The target is a C1q domain-containing protein from Pinctada imbricata.

Target sequence: MLISISEGNRTIAFTVSTSIILRNYNNKIIKYDKVLTNKGSAYNTNTGIFTCPTTGTYVFTWSTMSGVYSNICDATIYHNGNGLLLSSSNEGGGSYEEVASNTLVLTMAVGDRVWIQTGTGTFCNGYPWTGFSGWKI

Starting binder sequence: SEELIKALEAILKSDILKKMSEKEAIAFIKILLDAQKEVIADDSISNKTKDKILRLMNAIIHMLEKKNPNNKEIQKLHDEFMEKRAKFVLSQ

All structures and effects on binding described here come from computational prediction, not from laboratory measurement.

## Trial 1: E65D/A86E

For the E65D/A86E variant, the predicted verdict is a greatly impaired binder. The starting design remains the reference, the best design so far, on which each trial builds.

In the reference, binder E65 forms a salt bridge with target R23, and binder A86 rests against target P128 and W129. The variant has no reliable docking arrangement. Aspartate may be too short for the bridge, or glutamate too large and polar beside the rings; the pair does not separate these possibilities.

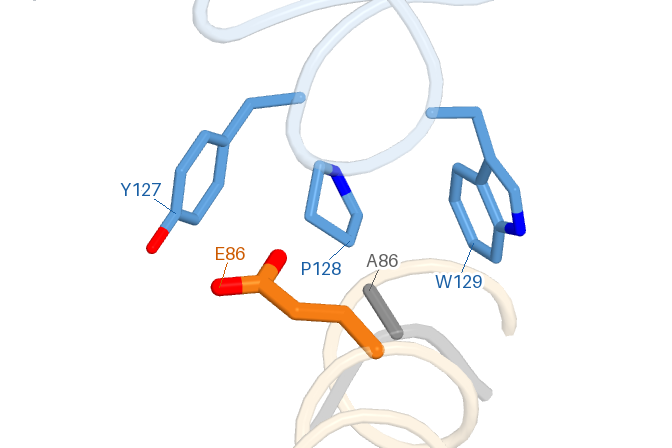
A86E near target Y127, P128 and W129, with the old side chain gray, the new one orange and target residues blue. Throughout, dashed lines are the polar contacts of just the one model drawn; some don't hold up in repeat predictions, and the text doesn't count them.

## Trial 2: R85Y

Computationally, the binder carrying R85Y binds less well than the reference, and the substitution is dropped.

Binder R85, on helix 5, pairs with the negative charge of target E97. Tyrosine gives up that salt bridge and lies against target W129, while binder R55 takes over the pairing with E97. The new contacts apparently do not compensate for the original arginine.

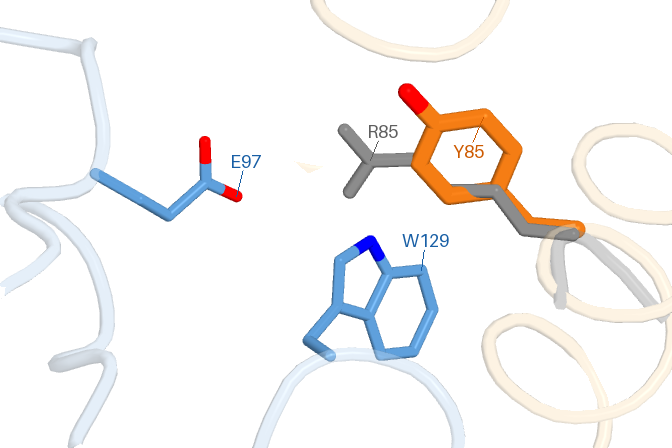
R85Y with target E97 and W129.

## Trial 3: A59V/E65D/L90A

Introduced together, A59V/E65D/L90A lower the predicted affinity, and the reference stands.

Binder A59 originally touches target Y69, and binder L90 covers target Y127 and P128. The variant cannot be placed with confidence. Added bulk at 59, a shorter acid facing target R23 and lost hydrophobic surface at 90 could each contribute.

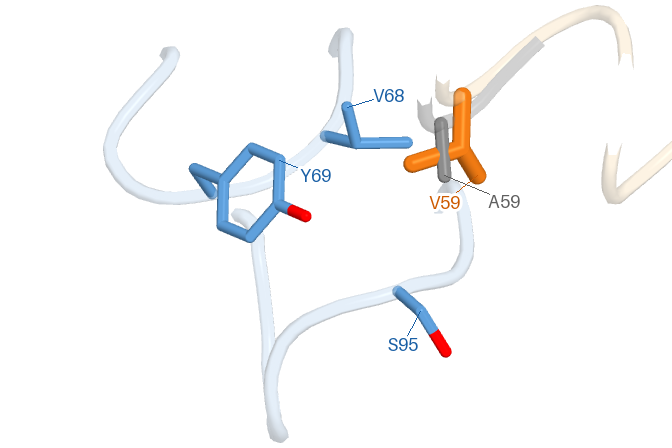
A59V beside target V68, Y69 and S95.

## Trial 4: L12Y/E65K

The binder is changed by L12Y/E65K. A severe impairment of binding is predicted, and neither substitution is kept.

Binder L12, on helix 1, only grazes target Y69, whereas E65K puts a positive charge where an acid pairs with target R23. No dependable complex emerges. Charge repulsion is a plausible cause, although the larger ring at 12 may also interfere.

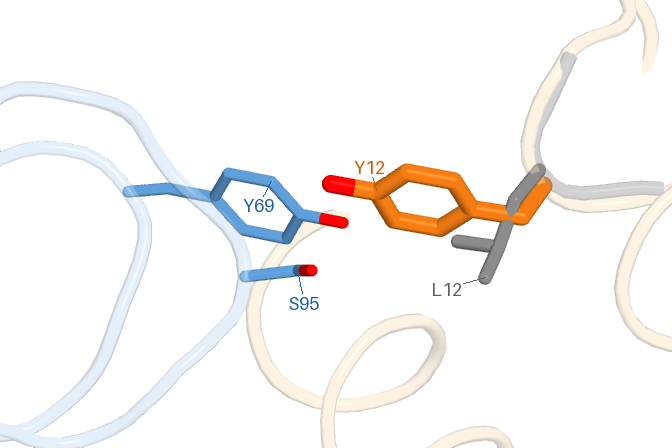
L12Y near target Y69 and S95, with the variant superimposed on the earlier design's pose.

## Trial 5: A86Y

The A86Y variant is predicted to be a much poorer binder and is set aside.

This substitution alone leaves the binding mode unresolved. Alanine's methyl group already meets target P128 and W129, so a tyrosine ring probably has no room. Together with A86E, the result suggests that helix 5 passes too close to this loop to carry a large side chain here.

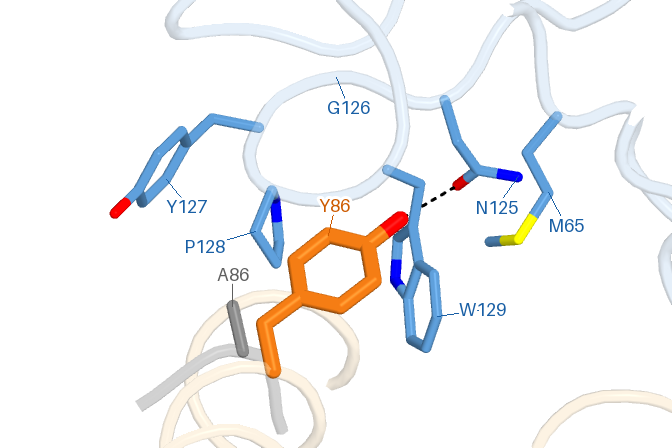
A86Y among target M65, N125, Y127, P128 and W129.

## Trial 6: E65D/L90N

With E65D/L90N, computed binding compares very unfavorably with the reference, which is retained.

The acid facing target R23 is shortened, and a polar amide replaces the leucine against target Y127 and P128. The model finds no convincing placement. Every variant containing E65D has fared poorly, but each has other substitutions, so the aspartate's share remains uncertain.

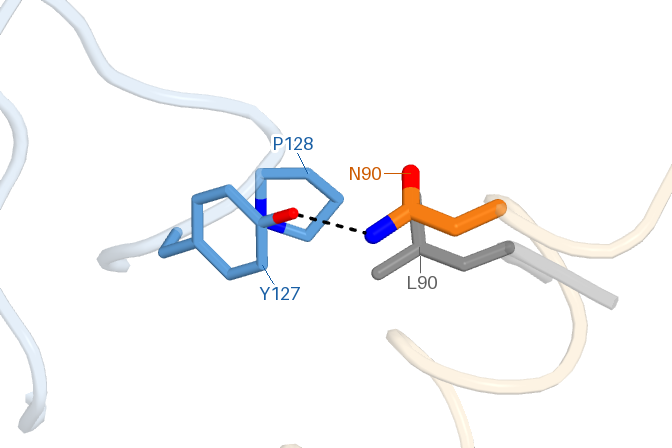
L90N next to target Y127 and P128.

## Trial 7: H62W/D79M/M82I

Introducing H62W/D79M/M82I sharply compromises the predicted affinity, and all three are discarded.

Binder H62 nestles among target G67, V68, Y69 and F123; binder D79 forms a salt bridge with target R23; and binder M82 lies on target I21 and W129. The variant's position on the target is uncertain. Tryptophan may overfill its site, methionine cannot supply the charge, and branched isoleucine may fit differently.

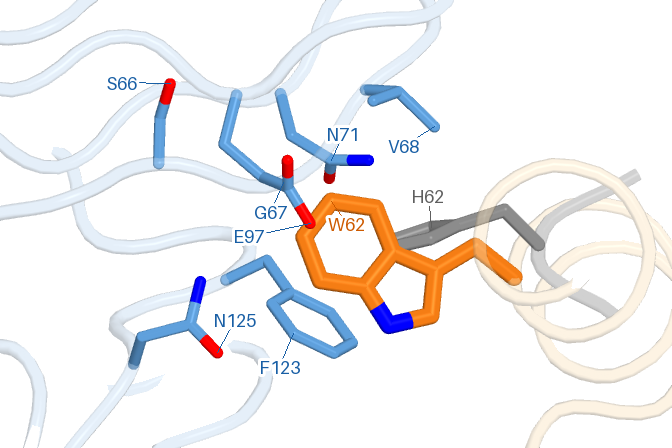
H62W surrounded by target G67, V68, N71, E97, F123 and N125.

## Trial 8: Q75E

The binder receives Q75E, with essentially no net effect on predicted binding. The reference keeps its glutamine.

Binder Q75 leans on target R23 and hydrogen-bonds to it through its backbone. Glutamate keeps the packing, but the hydrogen bond is absent and no salt bridge appears. Placing another acid near this arginine seems insufficient in itself to help.

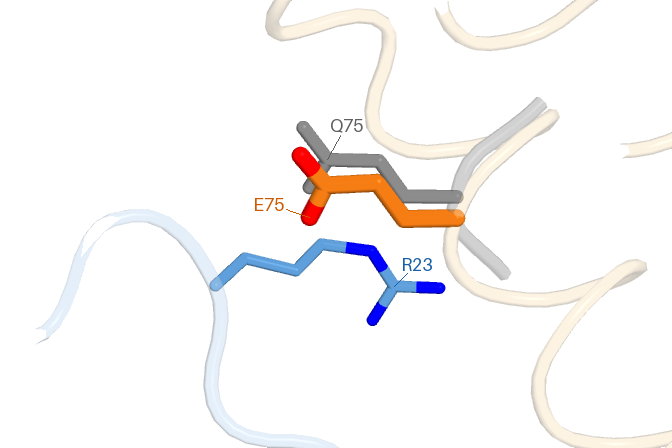
Q75E alongside target R23.

## Trial 9: A59I/E65Q/M82F

For A59I/E65Q/M82F, the computed verdict is a far weaker binder, and the reference is unchanged.

The substitutions enlarge the side chain against target Y69, neutralize a partner of target R23, and put a rigid ring against target I21 and W129. No trustworthy docked structure results. Crowding and the loss of charge pairing are both reasonable explanations.

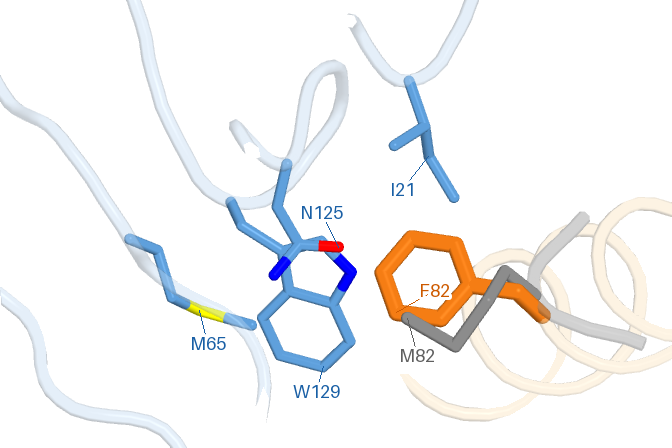
M82F near target I21, M65, N125 and W129.

## Trial 10: A59N/L90I

In the model, the binder carrying A59N/L90I binds better than the reference and replaces it.

Binder N59 preserves alanine's contact with target Y69 and adds a hydrogen bond to the backbone of target S95. Binder R55 also gains a hydrogen bond to target Y96, while binder I90 covers target Y127 and P128 as leucine did. An amide may suit the exposed backbone near 59, although the gain belongs to the pair.

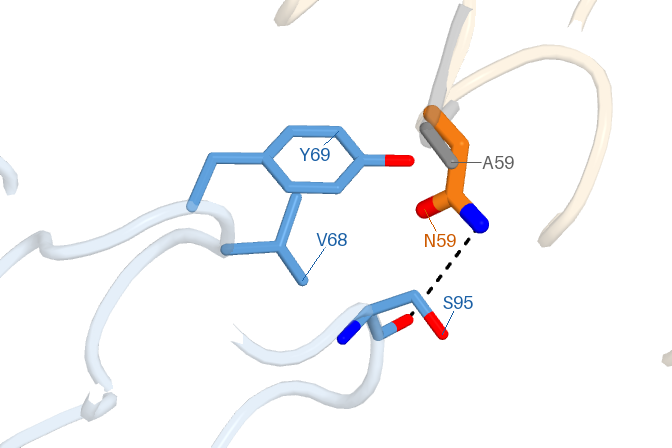
A59N with target V68, Y69 and S95.

## Trial 11: M82I/R85W/I90M

Added to the new reference, M82I/R85W/I90M reduce the expected affinity and are not carried forward.

Binder I82 keeps methionine's contacts with target I21 and W129 and also reaches target F123. However, binder W85 merely brushes target E97 in place of the salt bridge, and binder N58 loses its hydrogen bond to that acid. Binder M90 retains target P128 but not Y127. As with R85Y, removing the arginine may be costly.

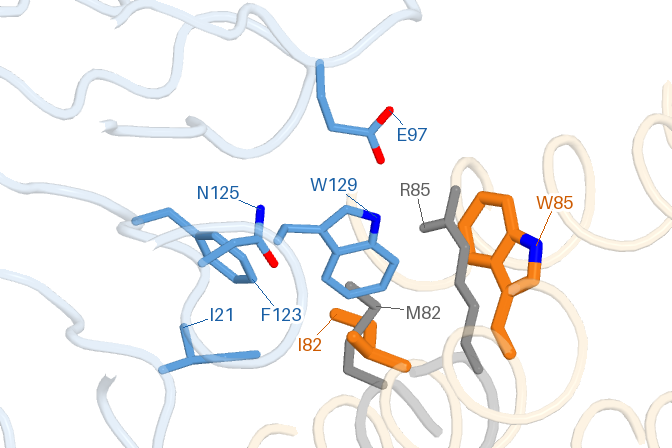
M82I and R85W with target I21, E97, F123 and W129.

## Trial 12: H62M/M63L/K66Q

The binder is altered by H62M/M63L/K66Q. Enhanced binding is predicted, and this variant becomes the reference.

All three positions lie on helix 4 and keep their partners. Binder M62 sits among target G67, V68, Y69 and F123, binder L63 rests on target Y69, and binder Q66 hydrogen-bonds to that tyrosine's backbone. The contacts therefore do not explain the gain. Flexible methionine may fit this largely nonpolar patch better than histidine, but its effect is not isolated.

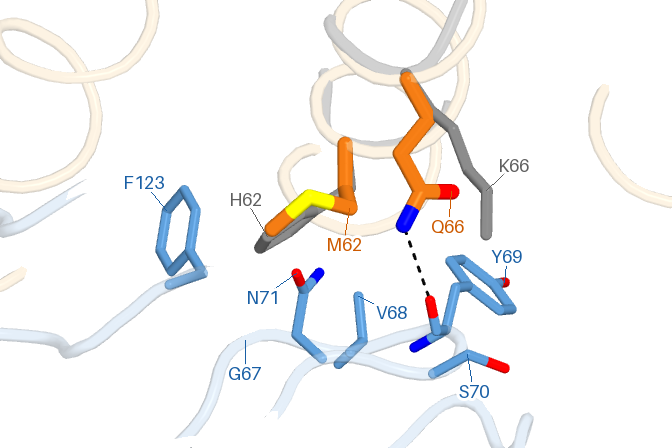
H62M and K66Q beside target G67, V68, Y69 and F123.

## Trial 13: H78M

The H78M variant is judged a weaker binder by prediction, so histidine stays.

Either side chain at binder position 78 contacts target F123, but in the variant, binder M62 loses touch with target G67. The flat imidazole may fit the phenylalanine better and help seat the neighboring helix.

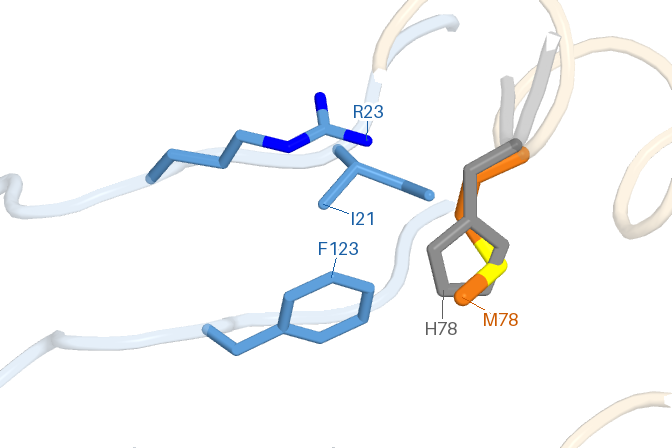
H78M near target I21, R23 and F123.

## Trial 14: A86G

Computed binding with A86G compares favorably with the reference, and the glycine is adopted.

Without the methyl group, binder position 86 only skims target P128 and W129. Elsewhere, binder D79 gains contact with target I20 and I21, and the backbone of binder M82 hydrogen-bonds to target W129. Helix 5 probably settles closer, consistent with the poor results for glutamate and tyrosine here. The hydrogen bond from binder N59 to target S95 disappears, so it seems dispensable.

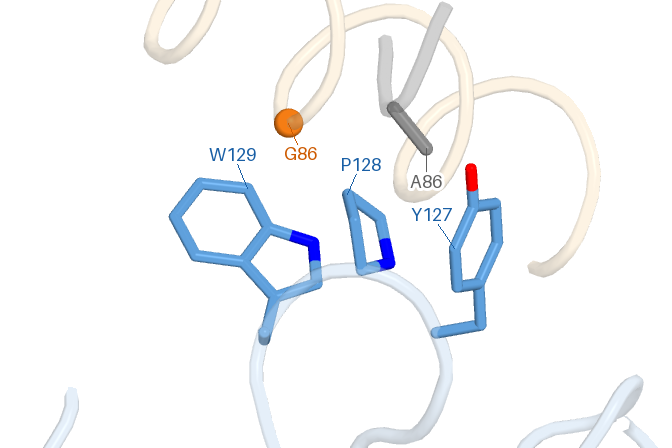
A86G against target Y127, P128 and W129.

## Trial 15: D79W/M82A

Introduced into the binder, D79W/M82A cause a large drop in predicted affinity, and the reference holds.

Binder W79 lies along target S19, I20 and I21 and hydrogen-bonds to the S19 backbone, but the salt bridge to target R23 is gone. Binder A82 keeps the backbone hydrogen bond to target W129 while losing methionine's packing on I21 and W129. The added aromatic surface apparently cannot offset these losses.

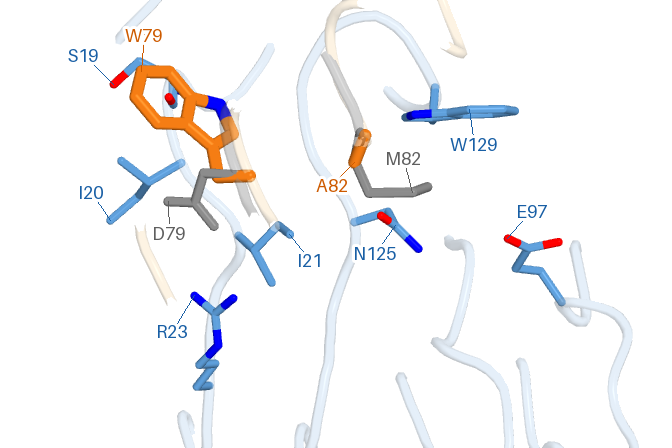
D79W and M82A with target S19, I20, I21, R23 and W129.

## Trial 16: V39I/H78G/M82Q

The binder is changed by V39I/H78G/M82Q. Modelled binding is impaired, and the substitutions are left out.

Binder position 39, on helix 3, has no stable target contact with either residue. Binder G78 gives up target F123 and only lightly meets target I21 and R23. Binder Q82 keeps its I21 contact and backbone bond to target W129, and adds a hydrogen bond to target N125, but no longer packs against W129. Binder N59 regains its bond to target S95. Lost packing on the aromatic rings plausibly outweighs the new hydrogen bonds.

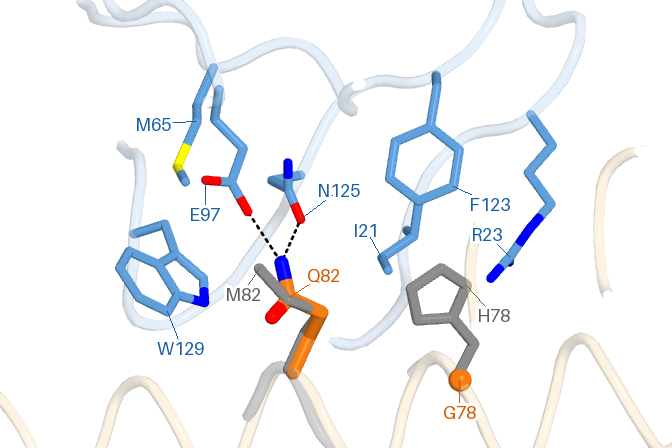
M82Q and H78G with target I21, R23, F123, N125 and W129.

## What the predictions favor

The best design comes from trial 14. It carries A59N/H62M/M63L/K66Q/A86G/L90I and is predicted to bind far better than the start, with a confidently modelled interface.

Final binder sequence: SEELIKALEAILKSDILKKMSEKEAIAFIKILLDAQKEVIADDSISNKTKDKILRLMNNIIMLLEQKNPNNKEIQKLHDEFMEKRGKFVISQ

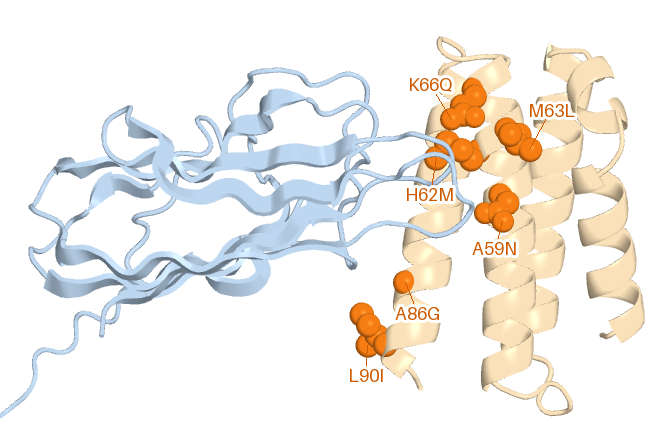
The final complex, with the target pale blue, the binder pale orange and side chains that differ from the start as orange spheres.

The predictions favor binder helices 4 and 5 laid across a site made mostly of target loops. On helix 4, nonpolar M62 and L63 and the amides N59 and Q66 gather around target Y69, while R55 meets target Y96. These preferences at 59, 62, 63 and 66 rest on combined substitutions.

On helix 5, the favored side chains are histidine at 78 against target F123, methionine at 82 against target I21 and W129, and a branched hydrophobic residue at 90 against target P128. Glycine is preferred at 86, probably because it permits a close approach, and binder E83 and K87 rest on target Y127.

Charge pairing completes the interface. Binder E65 and D79 hold target R23, with Q75 alongside, while binder R85 and N58 engage target E97. The predictions argue most directly against bulk at 86, an aromatic residue at 85 and methionine at 78. They also discourage altering E65, D79 or M82, although those positions change only in combination with others.